Researcher: The target is a bacterial VapC family toxin from a type II toxin-antitoxin system, and the binder is a 73-residue minibinder.

Target sequence: MPTEAGDPLLLLDTHVWIWWIEGDERHLGHAARNALARGSGTGSLCVSVISVWEIAVLQARSRLALSVGIEEWVRQGLKAPGIVLQALSPAIAINSNRLPGSIHRDPADRILVATARQLGASLVTRDGLLLKYAEDGHLSVLDATP

Starting binder: QFRFFRNDEEFLAFLLRRAEIFEEEKVELFEGDDEDFDDFFERDEDNEDYDRFFRRFLRFLQYLNEFLEEFLQ

Predicted structure:
């Protein structure tokens, strides 16, 4: 239990956000589920606009079945307890193209990494490439693998 | 006033459809021509098409962000 500052900010990657909102906890490890539950209670969960874009893409490609229509899903997902839509600030936009170390060129990953770094947040993810990038010390992650 | 849609849900649907178009462009630029691992060892920071795509994409995302902030009120 933190004694002073409370829990750190957590930025959810797209799939983690989907699984959390849908209640599909089988895809989330215990550490992630516990951290997300605490963040829900403290207002420390962040979501980037890039994840809204990714959900639209996943649905268009029939890679995602949502419990409601996408417009309502987005509203519910961004208004869920403890979740804040994080602004895509000019600093995040500029820094997404200036990330240190070796990171692949996928725009969504770059924006998520830049967002987490700007916020001082831990990125909650199962993405092996982002977990590997974090080994270099440029990104704080919470590994959400089961 | 530059609202051309009858309600916020229609405008969000339009923005999400535009997101699909950006994804198609992304795939064409980064995956359609280049399928093997050897290319990921090359530096891509000199790719003018990537830079142009990324700038347009960021501007679109900033616009979507502003809309979503209003949509949630």
């Amino acid at each position: 239990m933190p004694t002073e500052a409370g829990d750190p900010l957590l930025l959810l990657d797209t799939h983690v956000w989907i699984w959390w909102i849908e209640g599909d906890e089988r895809h989330l490890g215990h550490a992630a589920r516990n951290a997300l539950a605490r963040g829900s209670g403290t207002g420390s969960l962040c979501v980037s606009v890039i994840s809204v874009w990714e959900i639209a893409v996943l649905q268009a490609r029939s890679r995602l079945a949502l419990s409601v229509g996408i417009e309502e899903w987005v509203r519910q997902g961004l208004k869920a307890p403890g979740i804040v839509l994080q602004a895509l600030s000019p600093a995040i936009a500029i820094n997404s193209n200036r990330l240190p170390g070796s990171i692949h060129r996928d725009p969504a990953d770059r924006i998520l990494v830049a967002t987490a770094r700007q916020l001082g947040a831990s990125l909650v993810t199962r993405d092996g490439l982002l977990l590997k990038y974090a080994e270099d010390g440029h990104l704080s992650v919470l590994d959400a693998t089961p | 006033q530059f609202r051309f849609f009858r309600n916020d849900e229609e405008f969000l649907a339009f923005l999400l459809r535009r997101a699909e178009i950006f994804e198609e462009e992304k795939v064409e630029l980064f995956e359609g021509d280049d399928e093997d691992f050897d290319d990921f060892f090359e530096r891509d920071e000199d790719n003018e098409d990537y830079d142009r795509f990324f700038r347009r994409f960021l501007r679109f995302l900033q616009y979507l962000n502003e809309f979503l902030e209003e949509f949630l009120q």

How does it sit?

Modeller: Mainly on its first and third helices. From the first, L16, A19 and E23 cover the target's I70, W53 and V57, while E9 and K26 form salt bridges with its R75 and D106. The third lays F54, F57, L58, L61 and L68 along a largely hydrophobic stretch including the target's I111, I50, V49 and L85. All structures and outcomes here are computed, not measured.

Researcher: Take each step against the incumbent, the best design so far. What's L68→V likely to do to binding?

Modeller: Likely diminish it greatly. The binder's L68 rests against the target's V52, L78 and L85, and with valine there is no reliable pose. The shorter side chain probably cannot reach that hydrophobic patch.

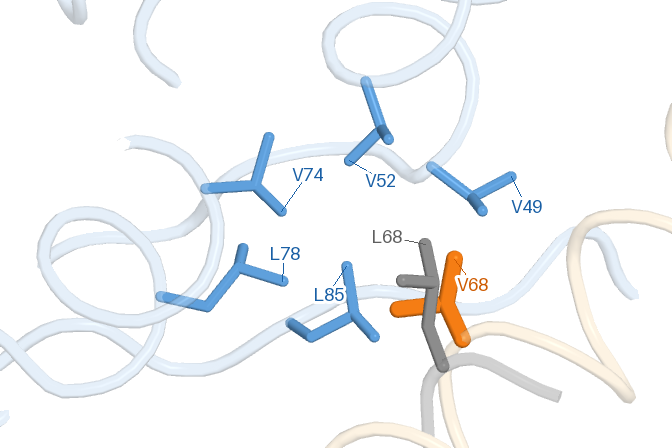
L68→V near the target's V52, L78 and L85, with the old side chain gray, the new one orange and target residues blue. The close-ups each come from a single predicted structure, whose polar contacts are dashed; the text counts only contacts that most of the models share.

Researcher: Is K26→W/E69→A worth pursuing?

Modeller: No, it is predicted to bind far worse. The binder's K26 pairs with the target's D106 and lies against P107, whereas E69 only grazes L85 and A87. The variant's placement is uncertain. Losing the salt bridge is a plausible cause, but the two mutations aren't separated.

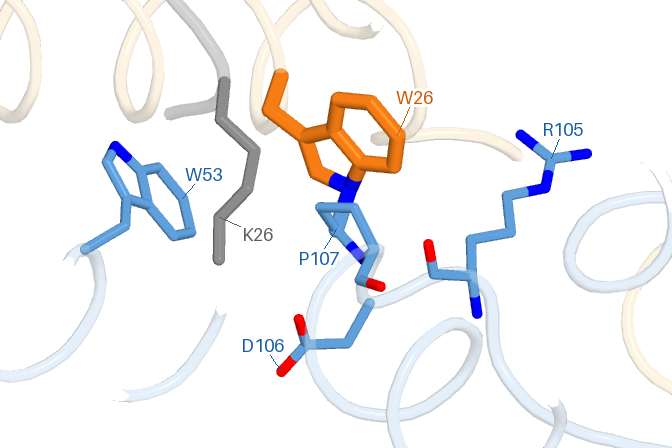
K26→W beside the target's D106 and P107.

Researcher: Does L64→Q/L68→V tend to improve or spoil binding?

Modeller: It tends to spoil it badly in the predictions, with no dependable pose. Glutamine puts a polar group where the binder's L64 meets the target's V49. But L68→V is very damaging alone, so this says little about position 64.

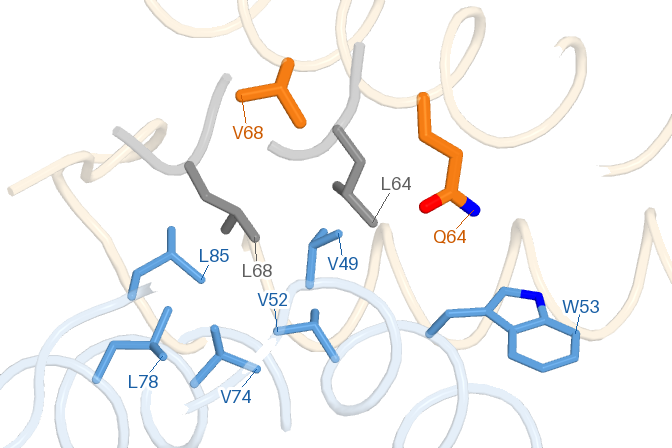
L64→Q/L68→V laid onto the earlier design's pose, near the target's V49, V52 and L85.

Researcher: Does K26→Q/F30→N bind more tightly than the incumbent?

Modeller: No, predicted binding is weaker, and the pose is unresolved. Glutamine lacks the charge that pairs with the target's D106, and asparagine lacks the ring that F30 lays against its R105. Either loss could matter.

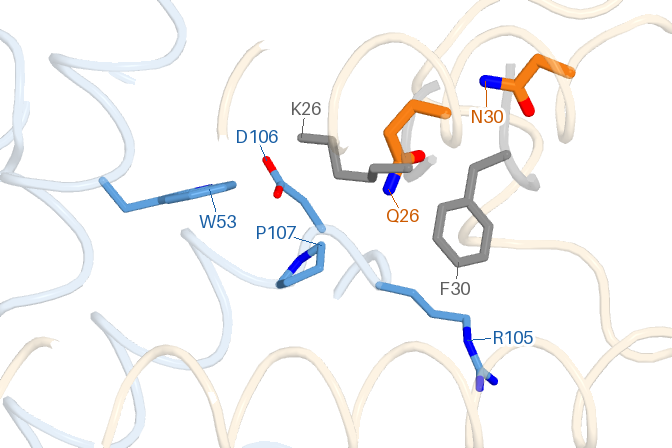
K26→Q/F30→N near the target's R105, D106 and P107.

Researcher: Does F57→I leave binding unchanged?

Modeller: No, computed binding goes down. The binder's F57 nestles among the target's I50, W53, P107 and I111, and the variant has no convincing pose. Isoleucine is still hydrophobic, so I infer that the ring's size and shape matter.

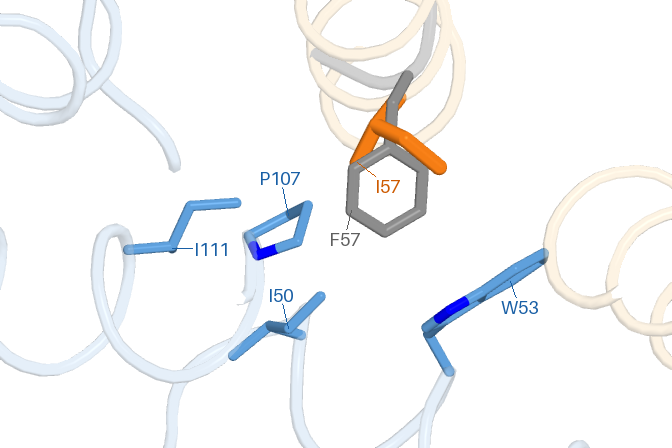
F57→I among the target's I50, W53, P107 and I111.

Researcher: What's F11→E/E23→W likely to do?

Modeller: Likely enhance binding, and this becomes the incumbent. Binder position 11 has no lasting target contact either way. At 23, tryptophan keeps the glutamate's contacts with the target's W53 and V57 and also reaches R61. A broad ring should suit that nonpolar surface and arginine, though F11→E may contribute too.

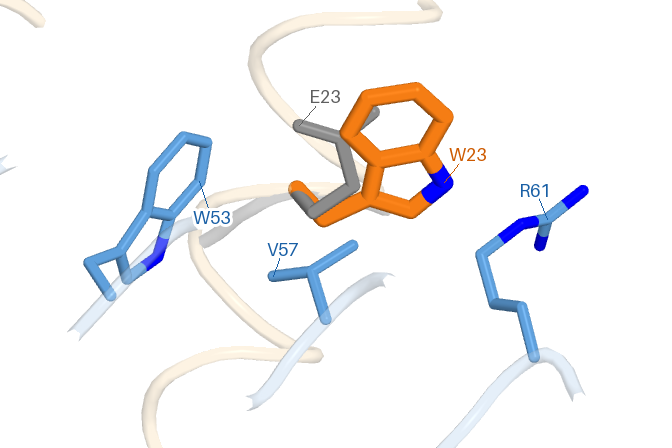
E23→W against the target's W53, V57 and R61.

Researcher: Is E20→L worth pursuing on top of that?

Modeller: Yes, it is predicted to bind better, and it is carried forward. The binder's E20 touches the target's A60, while leucine touches both A60 and V57. Those nonpolar side chains offer a carboxylate no partner, which probably explains the preference.

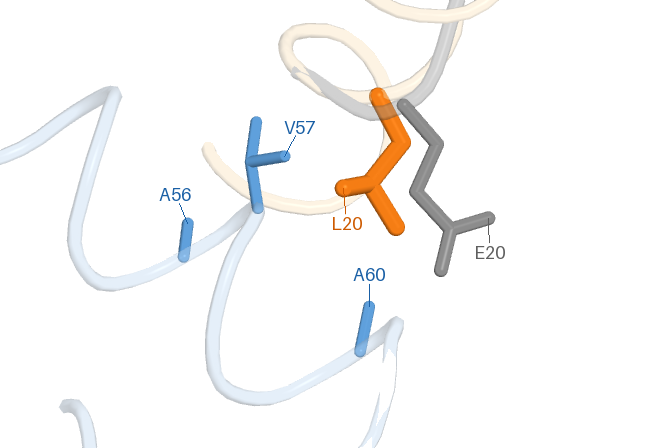
E20→L beside the target's V57 and A60.

Researcher: Would L61→V improve or spoil binding?

Modeller: It is expected to spoil it severely. The binder's L61 spans the target's V49, I50, W53 and L88, and valine reaches only V49 and L88. Elsewhere, F30 leaves the target's R105, F54 leaves I111, and Q62 loses its hydrogen bond to the L88 backbone. Underfilling this central site seems to loosen the wider interface.

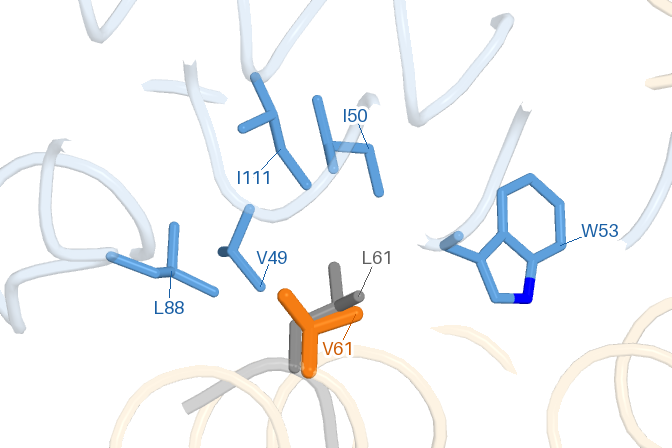
L61→V among the target's V49, I50, W53 and L88.

Researcher: Does L12→F/F41→Y bind more tightly than the incumbent?

Modeller: Yes, it is modelled as tighter, and both mutations stay. F12 presents a larger face to the same target residues as leucine, E71 and V74. On the second helix, Y41 settles against the target's R105, where F41 has no stable contact. The binder's L72 also picks up R75. Aromatic rings often pack well with arginine, but neither mutation can take sole credit.

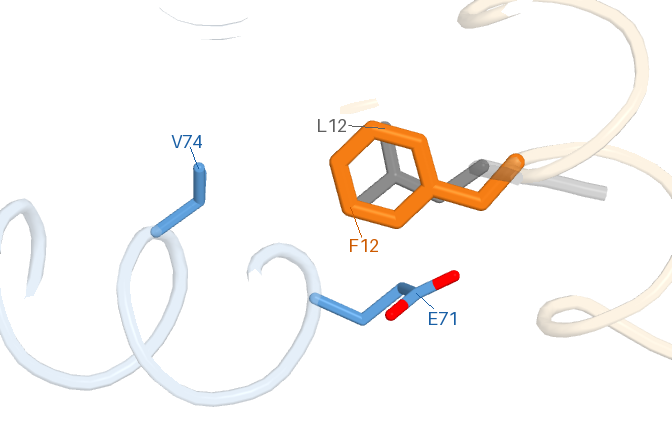
L12→F against the target's E71 and V74.

Researcher: Does F37→W/L58→F leave binding unchanged?

Modeller: Yes, about unchanged in the prediction, so the incumbent stays. F58 keeps the target's A93 and I111 and adds L88, S89 and I92. However, W37 gives up the contact F37 has with the target's R105, the binder's N65 loses its hydrogen bond to the L88 backbone, and F54 and F57 trade some partners. Gains and losses may cancel.

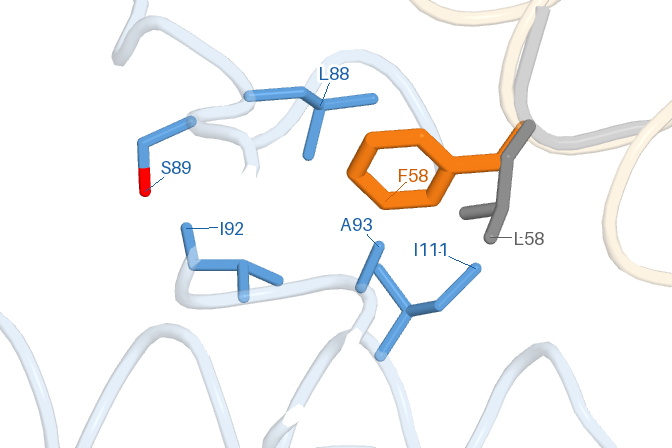
L58→F near the target's L88, S89, I92, A93 and I111.

Researcher: What's D33→I/F54→Q likely to do?

Modeller: Likely diminish binding sharply. The binder's F54 covers the target's S96, N97, P107 and I111, while glutamine merely brushes N97 and P107. Position 33 has no consistent target contact in either form. The lost packing looks costly, but this pair cannot establish that.

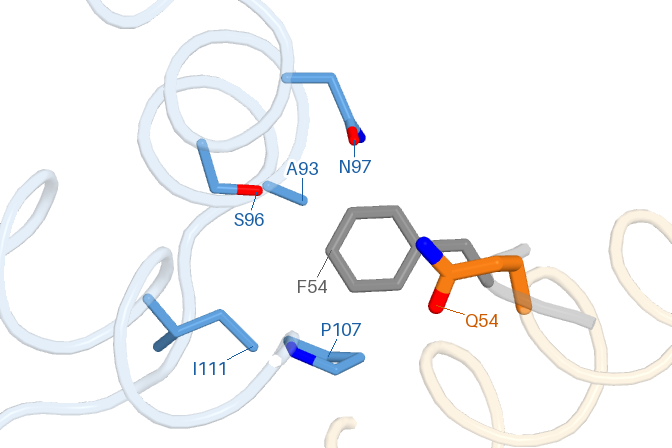
F54→Q near the target's S96, N97, P107 and I111.

Researcher: Is E9→T/K26→Q worth pursuing?

Modeller: No, it is predicted to bind much worse, with no trustworthy pose. In this incumbent, the binder's E9 no longer holds a regular target contact, whereas K26 still pairs with the target's D106. That makes the lysine's lost charge the likelier cause.

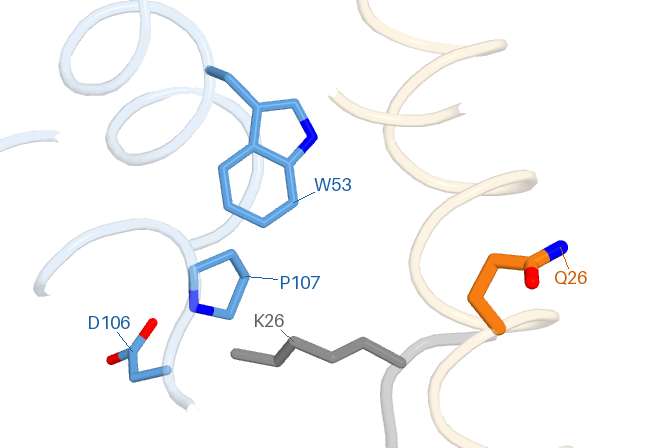
K26→Q beside the target's D106 and P107.

Researcher: Does L61→M/L64→F tend to improve or spoil binding?

Modeller: It tends to spoil predicted binding. M61 retains the target's V49, I50 and W53 but loses L88. F64 adds the target's V52 to V49, and the binder's L68 gains V49. Leucine's shape may fit position 61 best, though the bulkier residue at 64 could also be responsible.

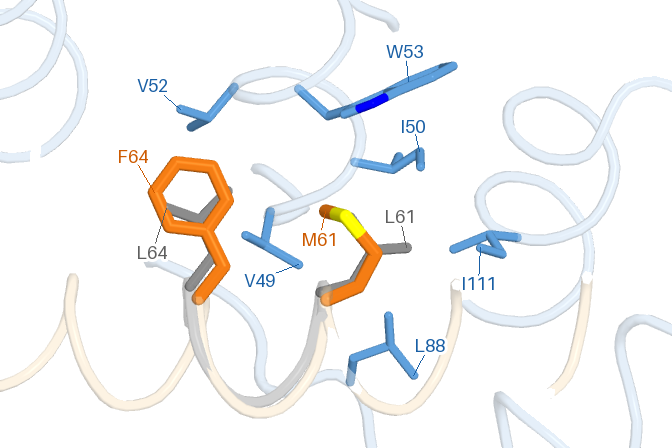
L61→M/L64→F near the target's V49, I50, V52, W53 and L88.

Researcher: Does E42→D bind more tightly than the incumbent?

Modeller: No, computed binding is essentially unchanged, and it isn't kept. The binder's E42 has no persistent target contact, and aspartate only skims the target's R105. Keeping the charge at a peripheral position apparently disturbs little.

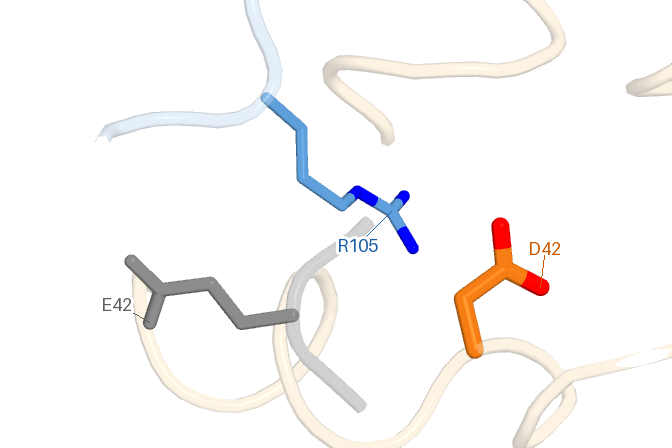
E42→D near the target's R105, with the old binder laid onto the new pose.

Researcher: Does D33→I alone leave binding unchanged?

Modeller: No, predicted binding drops steeply. The binder's D33 makes no sustained target contact, and isoleucine scarcely meets the target's R61. The binder's Q62 loses its hydrogen bond to the L88 backbone, but the contacts don't really explain so large a fall. It also means the earlier D33→I/F54→Q result cannot be pinned on F54→Q.

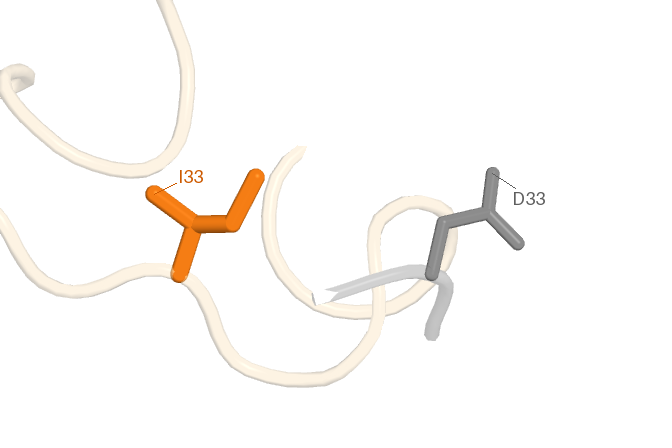
D33→I with the old binder laid onto the new pose and no target residue close enough to draw.

Researcher: What's E9→T likely to do by itself?

Modeller: Likely nothing much, so the incumbent stands. Threonine packs against the target's E71 and hydrogen-bonds to it, and the binder's F71 also reaches that glutamate, without a clear predicted benefit. This points to K26→Q as the damaging half of E9→T/K26→Q.

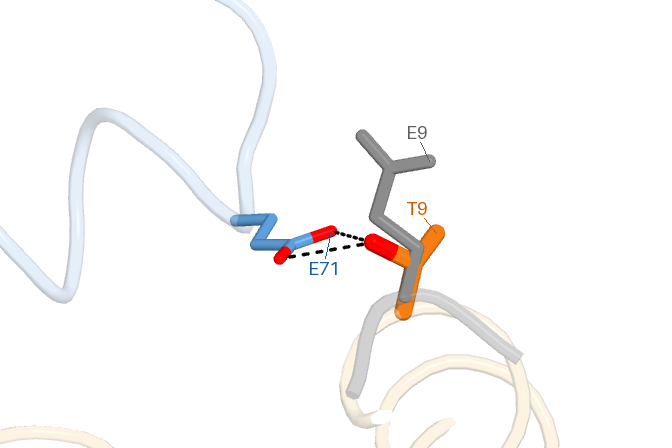
E9→T beside the target's E71.

Researcher: Which design is best overall?

Modeller: The one carrying F11→E/L12→F/E20→L/E23→W/F41→Y. It has a confidently modelled interface and is predicted to bind far better than the start.

Final binder: QFRFFRNDEEEFAFLLRRALIFWEEKVELFEGDDEDFDDFYERDEDNEDYDRFFRRFLRFLQYLNEFLEEFLQ

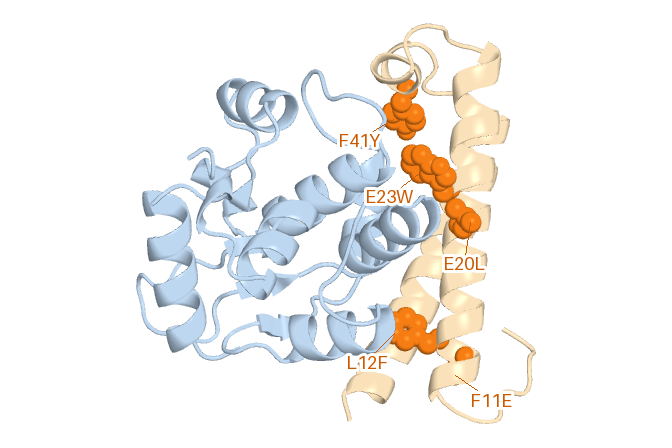
The final complex, with the target pale blue, the binder pale orange and side chains that differ from the start as orange spheres.

Researcher: So what does this target want from a binder?

Modeller: The predictions favor a well-fitted hydrophobic third helix: phenylalanine at 57 against the target's I50, W53 and P107, leucine at 61 between V49, I50, W53 and L88, and leucine at 68 against V52 and L85. The binder's F54 and L58 extend that surface to the target's I111, and Q62 and N65 hydrogen-bond to its L88 backbone.

On the first helix, they favor leucine at 20 by the target's A60 and, on less direct evidence, lysine at 26 facing its D106. Aromatics at 12, 23 and 41, meeting the target's V74, W53 and R105 respectively, also look useful, though each arrives with a second mutation.

They argue against smaller, beta-branched residues at 57, 61 and 68, against removing the charge at 26, and against isoleucine in place of D33, even though that aspartate lies outside the modelled contacts.